# Worked Mutants of an Antibody Fv Against a Helix-Turn-Helix Regulator

The target is a helix-turn-helix transcriptional regulator from an unclassified Mesorhizobium.

Target sequence: MSAQSVAQQLGLSVRYVHDLLQETGMSFSERVLELRLQSAHRMLSHKHSDMRVSDIALTSGFSDVSYFNRCFRRRFGYTPTSAR

Starting antibody Fv, heavy then light, with residues numbered sequentially along each chain: VH: QVQLVQSGAEVKKPGSSVKVSCKASGGSLLYHKVSWVRQAPGQGLEWMGWIMMINGPTNYAQKFQGRVIITADESSNTAYMELNSLKSEDTAVYYCAKMESVYDSPESPDFVFVLDIWGQGTMVTVSS VL: DIVLTQTPLSLPVSLGDQASISCRSSQSLVNSDGITALHWYLQKPGQSPKLLIYKASSRFSGVPDRFSGSGSGTDFTLKISRVEAEDLGVYFCSQGLPDPPMTFGAGTKLELK

A model of the two together, with the target as the first chain:
Amino acid sequence: MSAQSVAQQLGLSVRYVHDLLQETGMSFSERVLELRLQSAHRMLSHKHSDMRVSDIALTSGFSDVSYFNRCFRRRFGYTPTSAR
Amino acid sequence: QVQLVQSGAEVKKPGSSVKVSCKASGGSLLYHKVSWVRQAPGQGLEWMGWIMMINGPTNYAQKFQGRVIITADESSNTAYMELNSLKSEDTAVYYCAKMESVYDSPESPDFVFVLDIWGQGTMVTVSS
Amino acid sequence: DIVLTQTPLSLPVSLGDQASISCRSSQSLVNSDGITALHWYLQKPGQSPKLLIYKASSRFSGVPDRFSGSGSGTDFTLKISRVEAEDLGVYFCSQGLPDPPMTFGAGTKLELK
């Protein structure tokens, strides 16, 4: 998976994705899931109460809602629903 | 580039408390955990606990449970560590550090933590 | 708690020497996805620790390629192929499995003979 494809999925510039990766000091593939999860949390926190969790997951680059829920819970310690 | 700047050195008496601050600049800590780690003079590193900056969940090492309180102020991008009932053996440099989640690939849901950015440290001396 | 045992505790070297530091864990550091949670930090004199190697063998950005990490499961090694003056300090291994607590080895002081 390339930086270009992730940038398109998340609505970010390719330059911005590259800049974030340089700041972390780690490879792109190690960081993609973090970027997706932070994007999803941002959408949940901005009072997108009319968006379903499944829609937020898809918009954040996840194709499987069960996988998204597991990743989110493991990363943040609470469910996407609880992050609202 | 994220930098963590801690409050200045403190000299405390036994039985008192200390509160150390850790302010981030150059980037947000909002979606990250911040760990506190201490180092007694000439000794190794000892993990004290972490806080998730957003919403404030915490986890404390058992040794410090009941004495340590870690808090966060999201709006100021600052974490705090308060250690109560100080003893001479609490004399140490106290560090904050940003916890970074590292995955193998986008398809692997588990991760490991690293401490990628550390504050400069705050010397706390406990003496009578 | 996971105990990390570093050997040696003190490693006197001459500049240009190869150096090797061992870290042994009381239990496997491989998570459920096969990621190894063993990391190496360098604390130079008067400074805070800095990340060198993560996931046993991955160099953090800006770390020279004379540093290499290896190992799996419970036995890990950090090697410096040619020690430079800027490499002197205390090396800590650490485990960062998601379940707390995070733990550290006691440190190995790399110092001039």
């Amino acid at each position: 998976m390339s930086a270009q494809s992730v940038a398109q999925q998340l609505g970010l510039s390719v330059r911005y994705v590259h800049d974030l990766l340089q700041e972390t000091g780690m490879s792109f593939s190690e960081r993609v899931l973090e970027l997706r999860l932070q994007s999803a949390h941002r959408m949940l926190s901005h009072k997108h109460s009319d968006m379903r969790v499944s829609d937020i997951a898809l918009t954040s680059g996840f194709s499987d809602v069960s996988y998204f829920n597991r990743c989110f819970r493991r990363r943040f310690g609470y469910t996407p629903t609880s992050a609202r | 580039q994220v930098q963590l700047v801690q409050s200045g050195a403190e000299v405390k008496k036994p039985g008192s408390s200390v509160k150390v601050s850790c302010k981030a600049s150059g980037g947000s800590l909002l979606y990250h955990k911040v760990s506190w780690v201490r180092q007694a003079p000439g000794q190794g590193l000892e993990w004290m606990g972490w806080i998730m900056m957003i919403n404030g969940p915490t986890n404390y090492a058992q040794k410090f449970q009941g004495r340590v309180i870690i808090t966060a102020d999201e709006s100021s991008n600052t974490a705090y560590m308060e250690l109560n009932s100080l003893k001479s053996e609490d004399t140490a440099v106290y560090y904050c550090a940003k916890m970074e989640s590292v995955y193998d690939s986008p398809e692997s849901p588990d991760f490991v933590f690293v401490l990628d950015i550390w504050g400069q440290g705050t010397m706390v001396t406990v003496s009578s | 708690d996971i105990v990390l045992t570093q050997t040696p505790l003190s490693l006197p070297v001459s500049l240009g020497d190869q150096a090797s530091i061992s870290c042994r864990s009381s239990q496997s550091l491989v998570n459920s996805d096969g990621i190894t949670a063993l990391h190496w930090y360098l604390q130079k004199p008067g400074q805070s620790p800095k990340l060198l190697i993560y996931k046993a063998s991955s160099r953090f950005s800006g770390v020279p390629d004379r540093f290499s990490g290896s190992g799996s499961g419970t036995d890990f090694t950090l090697k410096i192929s040619r020690v430079e003056a800027e490499d002197l300090g205390v090396y800590f291994c650490s485990q960062g499995l998601p379940d707390p607590p995070m733990t550290f080895g006691a440190g190995t002081k790399l110092e001039l003979k």

Every structure and every outcome below is computed, not measured: a model judges each interface and so predicts which design binds better.

## 1. Heavy E107D with heavy V114I

Two changes arrive together in CDR-H3, the third heavy-chain loop: Glu107 becomes Asp and Val114 becomes Ile. How does this mutant compare with the parent?

It comes out level, with no real predicted gain or loss, so the parent is unchanged. Heavy residue 107 bonds to target Tyr67 through its backbone, and Asp keeps that bond. Heavy Ile114 settles against target Met26, which Val114 only grazes. Both changes are conservative, keeping a negative charge in one place and a greasy side chain in the other, which probably explains the small effect. Their separate contributions can't be told apart.

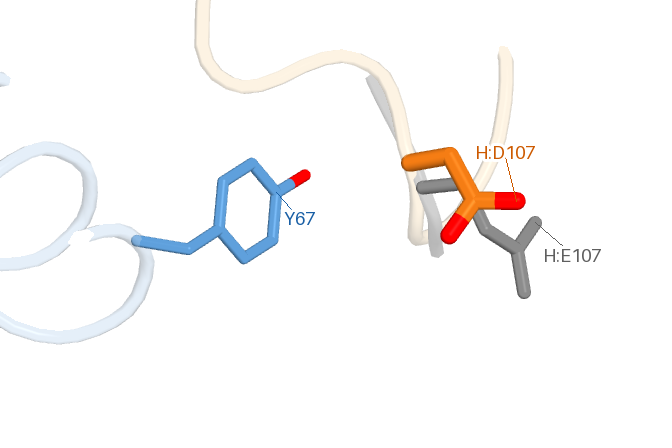
Heavy E107D beside target Tyr67, with the old side chain in gray, the new one in orange and the target in blue. Only one of the repeated predictions is pictured each time, with dashes for its possible hydrogen bonds; some don't hold up in repeat predictions, and the text doesn't count them.

## 2. Heavy Y31T

Heavy Tyr31 sits in CDR-H1. What happens when it becomes Thr?

The result is a predicted loss, and the change is dropped. In the parent, Tyr31 lies against target Gln38, His41, Arg42 and Phe76, while its backbone hydrogen-bonds to Arg75. For Thr31 the model finds no placement it trusts, so no new contacts can be read. A likely reason is size: Thr is small and has no ring to cover those four residues.

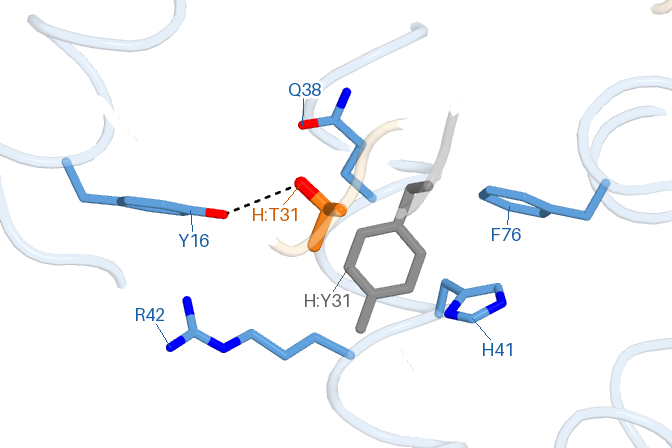
Heavy Y31T, drawn with target Gln38, His41, Arg42 and Phe76.

## 3. Light P98V

Light Pro98 is in CDR-L3. Does Val serve as well there?

The model answers with a large predicted loss, and Pro98 stays. The contacts don't say why: Pro98 has no lasting contact with the target in the parent, and the mutant's interface is too uncertain to interpret.

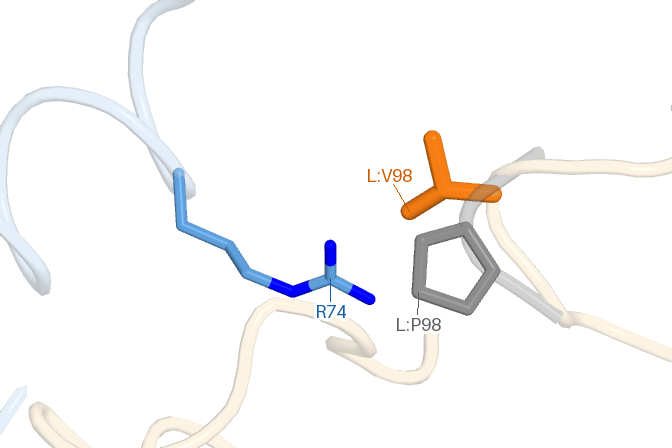
Light P98V laid onto the earlier design's pose, near target Arg74.

## 4. Heavy Y31W

Back at heavy position 31 in CDR-H1, the parent still has Tyr. Would Trp, another aromatic, do the same job?

This mutant takes a large predicted loss, and the parent carries on as before. Tyr31 covers target Gln38, His41, Arg42 and Phe76, but the model can't place Trp31 there with confidence. Since Thr also loses at this position, the site seems to want more than a small side chain, yet an aromatic ring alone isn't enough. Trp's extra bulk may be the problem.

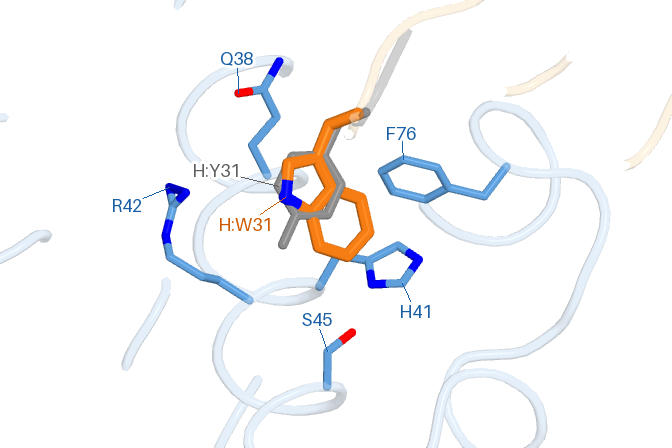
Heavy Y31W laid onto the earlier design's pose, with target Gln38, His41, Arg42 and Phe76.

## 5. Light P98Y

Light position 98 in CDR-L3 comes up again, this time with Pro replaced by Tyr. Does a large aromatic side chain find something to hold?

A large predicted loss follows, and the change isn't kept. Pro98 touches nothing steadily in the parent, and no dependable contacts emerge for Tyr98. Val and Tyr differ greatly in size and both fail, so size alone is a poor explanation. The contacts offer no better one.

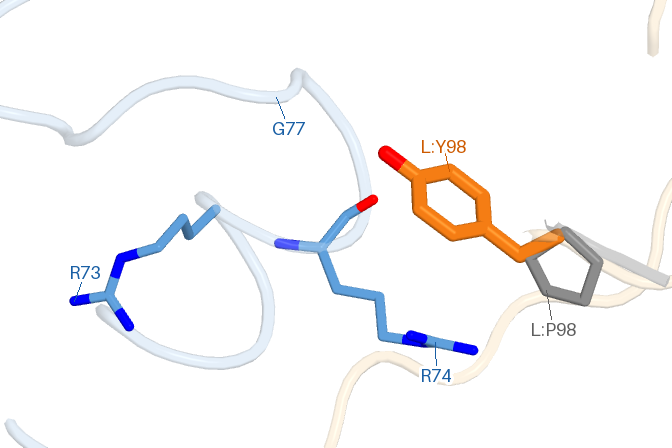
Light P98Y laid onto the earlier design's pose, with target Arg73, Arg74 and Gly77.

## 6. Light Y54G

Light Tyr54 is a framework residue next to CDR-L2. What if its side chain is removed altogether, leaving Gly?

That costs the design a predicted loss, and Tyr54 remains. In the parent it rests on target Met26 and Glu30 and also hydrogen-bonds to Glu30. Gly has no side chain to do either, which is the probable reason, though the mutant's own interface is too uncertain to confirm it.

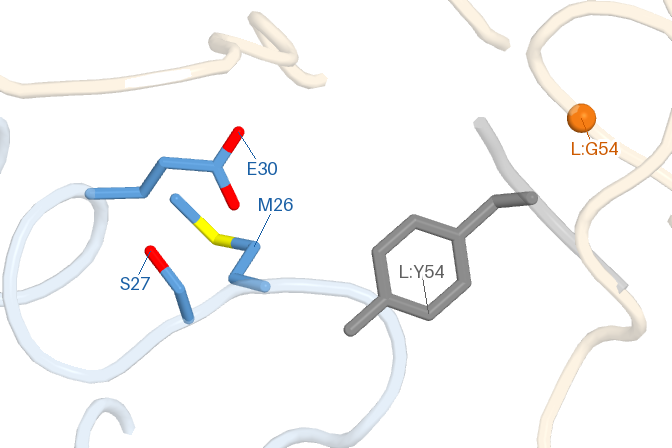
Light Y54G, drawn with target Met26, Ser27 and Glu30.

## 7. Heavy Y103M

Heavy Tyr103 lies in CDR-H3. Can Met, flexible and greasy, take its place?

Here the predicted loss is large, and the parent keeps Tyr103. That residue shares a backbone-to-backbone hydrogen bond with target Glu30, and its side chain lies along Leu33 and Glu34. No trustworthy arrangement appears for Met103. Met is hydrophobic but has neither ring nor hydroxyl, so the spot probably needs Tyr's aromatic, partly polar character.

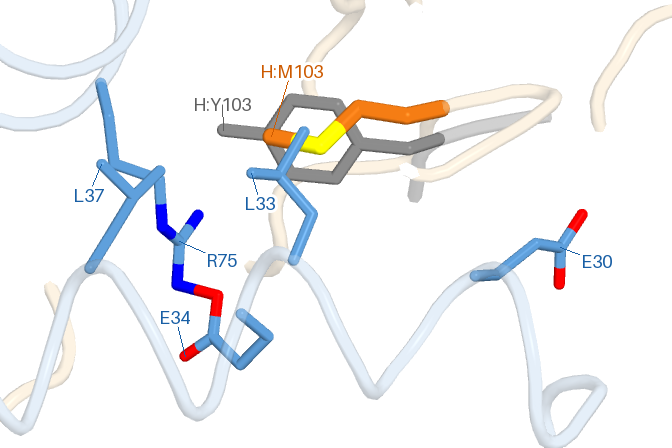
Heavy Y103M, drawn with target Glu30, Leu33, Glu34 and Arg75.

## 8. Light Y54R

Light Tyr54 is changed once more, now to Arg, which is long and positively charged. Does the charge help beside this target?

It doesn't: the mutant shows a large predicted loss and is set aside. Tyr54 contacts target Met26 and Glu30, and Arg might look like a natural partner for the acidic Glu30. Even so, the model reaches no confident placement for it. Gly and Arg both lack a ring, and both lose, which suggests that the aromatic surface matters here more than added charge.

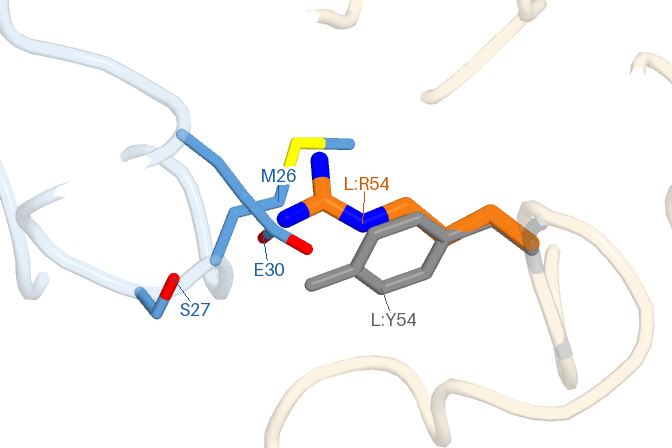
Light Y54R laid onto the earlier design's pose, with target Met26, Ser27 and Glu30.

## 9. Heavy S101T

In CDR-H3, heavy Ser101 becomes Thr, a change that adds one methyl group and keeps the hydroxyl. Is that enough to matter?

It is, with a predicted gain, and S101T is carried forward into a new parent. Ser101 hydrogen-bonds to target Arg75. Thr101 instead hydrogen-bonds to Glu34, bonds to Arg31 through its backbone, and lies against Arg75. Nearby, heavy Pro109 also comes to rest on Arg74. The likely benefit is that Thr offers more surface while remaining able to hydrogen-bond.

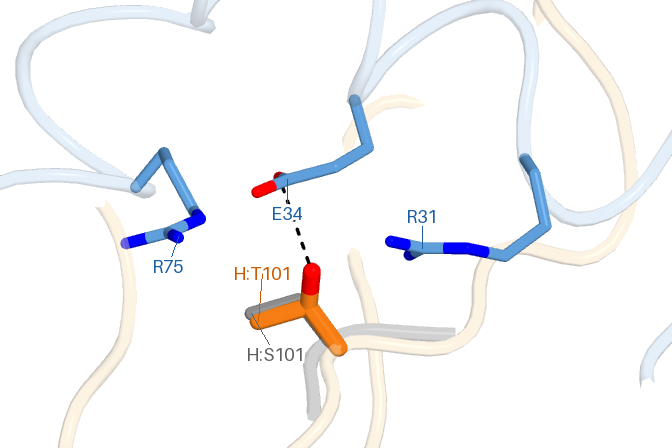
Heavy S101T, drawn with target Arg31, Glu34 and Arg75.

## 10. Heavy P109L

Heavy Pro109, near the middle of CDR-H3, becomes Leu. Does a larger greasy side chain improve the fit?

The prediction is a large loss, and Pro109 stays in the parent. Pro109 sits against target Tyr67 and Arg74, whereas Leu109 has no position the model trusts. Both residues are hydrophobic, so that property alone can't be what the site asks for. Leu's greater bulk is a possible cause.

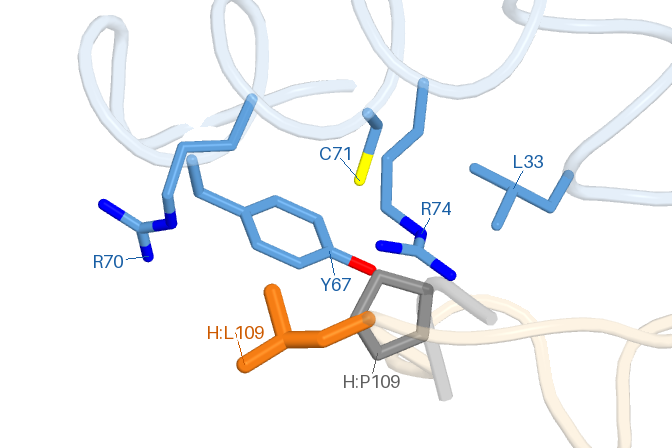
Heavy P109L, drawn with target Leu33, Tyr67, Arg70, Cys71 and Arg74.

## 11. Heavy S108K

One residue earlier in CDR-H3, heavy Ser108 becomes Lys, trading a small polar side chain for a long, charged one. Which way does the prediction move?

It moves to a large predicted gain, and S108K joins S101T in the parent. Ser108 makes only glancing contact with target Leu33 and Tyr67, while Lys108 hydrogen-bonds to Tyr67 through its backbone. Elsewhere, heavy Pro106 reaches Ser29, and light Ser61's side chain bonds to the backbone of Gln22 and Glu23. Light Phe60 and Ser61 both move off Gly25. None of these contacts involves the Lys side chain, so the size of the gain is not really explained.

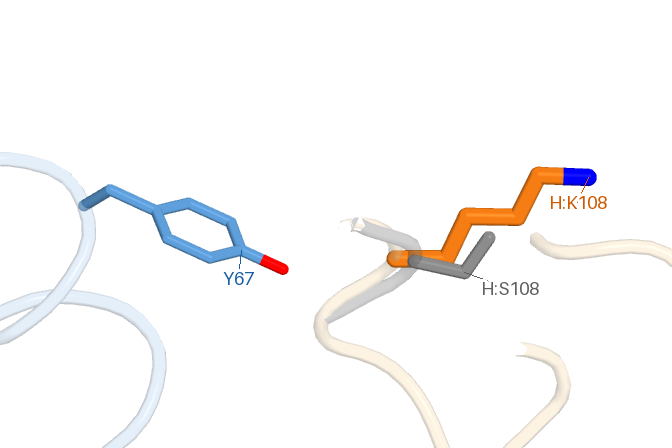
Heavy S108K, drawn with target Tyr67.

## 12. Light A37G

Light Ala37, in CDR-L1, becomes Gly, losing just a methyl group. Does so small a change register?

It does, as a predicted loss, and Ala37 is retained. Neither residue has a steady contact with the target, so any effect must be indirect. Heavy Thr101 exchanges its hydrogen bond to target Glu34 for one to Arg75, light Phe60 gains Met26, and light Ser61 no longer rests on Glu23. These shifts are mixed and don't clearly account for the result.

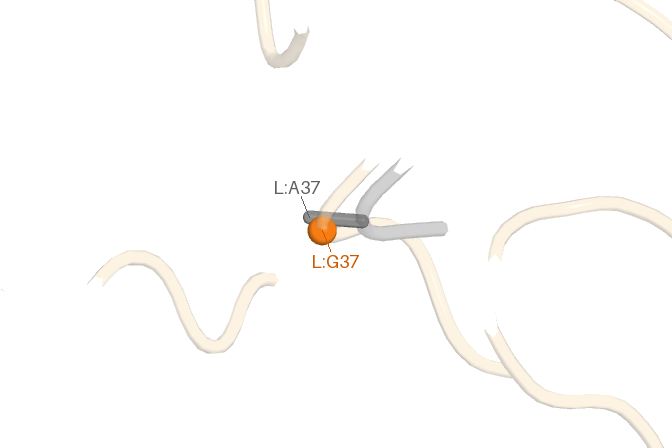
Light A37G, where no target residue is close enough to be drawn.

## 13. Heavy P109I

Heavy Pro109 in CDR-H3 is replaced again, by the branched, hydrophobic Ile. Does this shape suit the site?

The mutant suffers a large predicted loss, leaving the parent as it is. Unlike Leu109, Ile109 gets a readable placement: it keeps target Tyr67 and adds Arg70 and Cys71, but gives up Arg74. Around it, heavy Asp110 no longer lies against Arg74, heavy Thr101 trades Glu34 for Arg75, and light Ser61 loses its bond to the backbone of Glu23, while light Pro98 gains Arg74. More contact at position 109 doesn't rescue the design, perhaps because the bulkier side chain disturbs its neighbors.

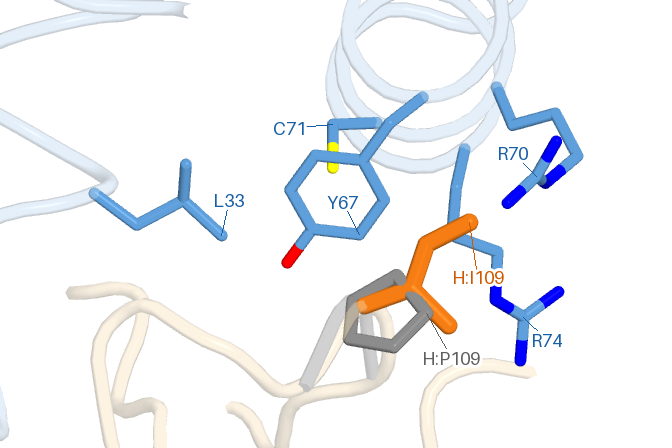
Heavy P109I, drawn with target Leu33, Tyr67, Arg70, Cys71 and Arg74.

## 14. Heavy F113E with light D99E

Two changes come as a pair: in CDR-H3, heavy Phe113 becomes Glu, and in CDR-L3, light Asp99 becomes Glu. The first swaps an aromatic for a negative charge; the second keeps the charge on a longer side chain. What does the pair do?

Together they bring a predicted gain, and both enter the parent. The contacts don't explain it. None of the four residues, old or new, holds the target steadily, and the one listed difference is a loss, heavy Pro106 leaving Ser29. With no mutant testing either change alone, the credit can't be divided.

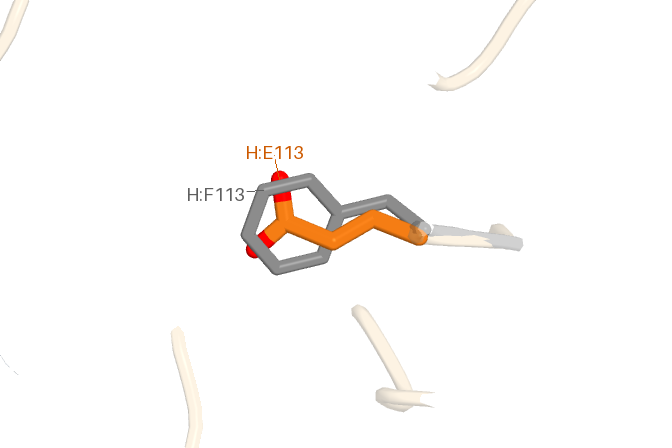
Heavy F113E, where no target residue is close enough to be drawn.

## 15. Heavy P109W

Heavy Pro109 in CDR-H3 now becomes Trp, the largest side chain of all. Can it gain enough contact to pay its way?

The model gives a predicted loss, and the parent keeps Pro109. Trp109 leaves target Tyr67 for Arg70 and Arg74. Light Glu99 gains a salt bridge with Arg74, light Pro98 also meets Arg74, and heavy Pro106 returns to Ser29. Against that, heavy Glu100 no longer rests on Arg31, and the backbone bonds from heavy Thr101 to Arg31 and heavy Asp104 to Ser29 disappear. Trp's bulk seems to win local contacts at the expense of the rest of the loop.

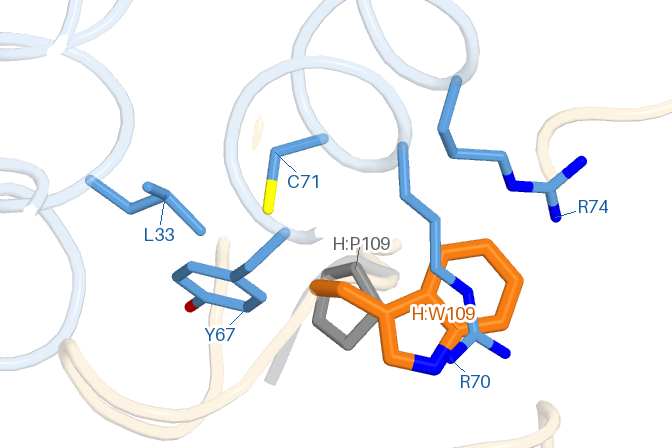
Heavy P109W, drawn with target Leu33, Tyr67, Arg70, Cys71 and Arg74.

## The final design

The best design is the last parent, carrying heavy S101T, S108K and F113E and light D99E. Its predicted gain over the start is large.

Final sequence: VH: QVQLVQSGAEVKKPGSSVKVSCKASGGSLLYHKVSWVRQAPGQGLEWMGWIMMINGPTNYAQKFQGRVIITADESSNTAYMELNSLKSEDTAVYYCAKMETVYDSPEKPDFVEVLDIWGQGTMVTVSS VL: DIVLTQTPLSLPVSLGDQASISCRSSQSLVNSDGITALHWYLQKPGQSPKLLIYKASSRFSGVPDRFSGSGSGTDFTLKISRVEAEDLGVYFCSQGLPEPPMTFGAGTKLELK

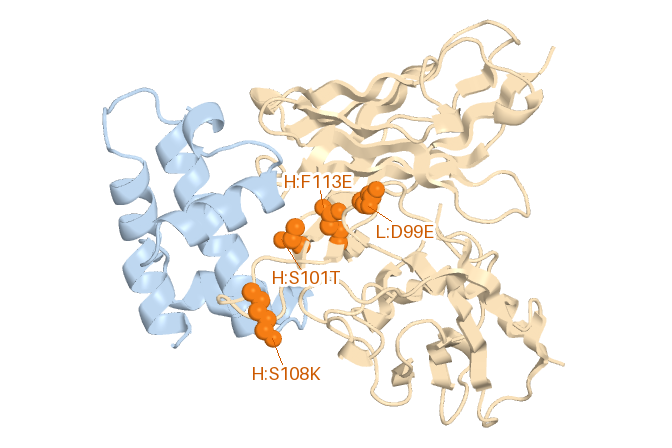
The whole final complex, with the target in pale blue, the binder in pale orange and the side chains that differ from the start as orange spheres.

## What this target wants from a binder

The predictions favor tyrosine at three positions. Heavy Tyr31 covers target Gln38, His41 and Arg42, and both Thr and Trp lose there. Heavy Tyr103 lies on Leu33 and Glu34, where Met fails. Light Tyr54 meets Met26 and Glu30, and neither Gly nor Arg replaces it.

Heavy 109 favors compact proline: Leu, Ile and Trp are all bulkier, and all lose, even when they make new contacts. Light Pro98 is also best left alone, as is light Ala37, though the contacts don't show why.

At heavy 101, a small side chain with a hydroxyl suits the space between Arg31, Glu34 and Arg75, and Thr is favored over Ser. Lys is favored at heavy 108, for reasons that remain unclear. Glu at heavy 113 and light 99 is supported only as a pair.

Opposite charges also line this interface: heavy Glu100 with target Arg31, heavy Asp110 with Arg74, and light Lys55 with Glu30. No mutant tests them, but keeping them is sensible. What to avoid is bulk added for its own sake, or charge put where an aromatic ring already fits.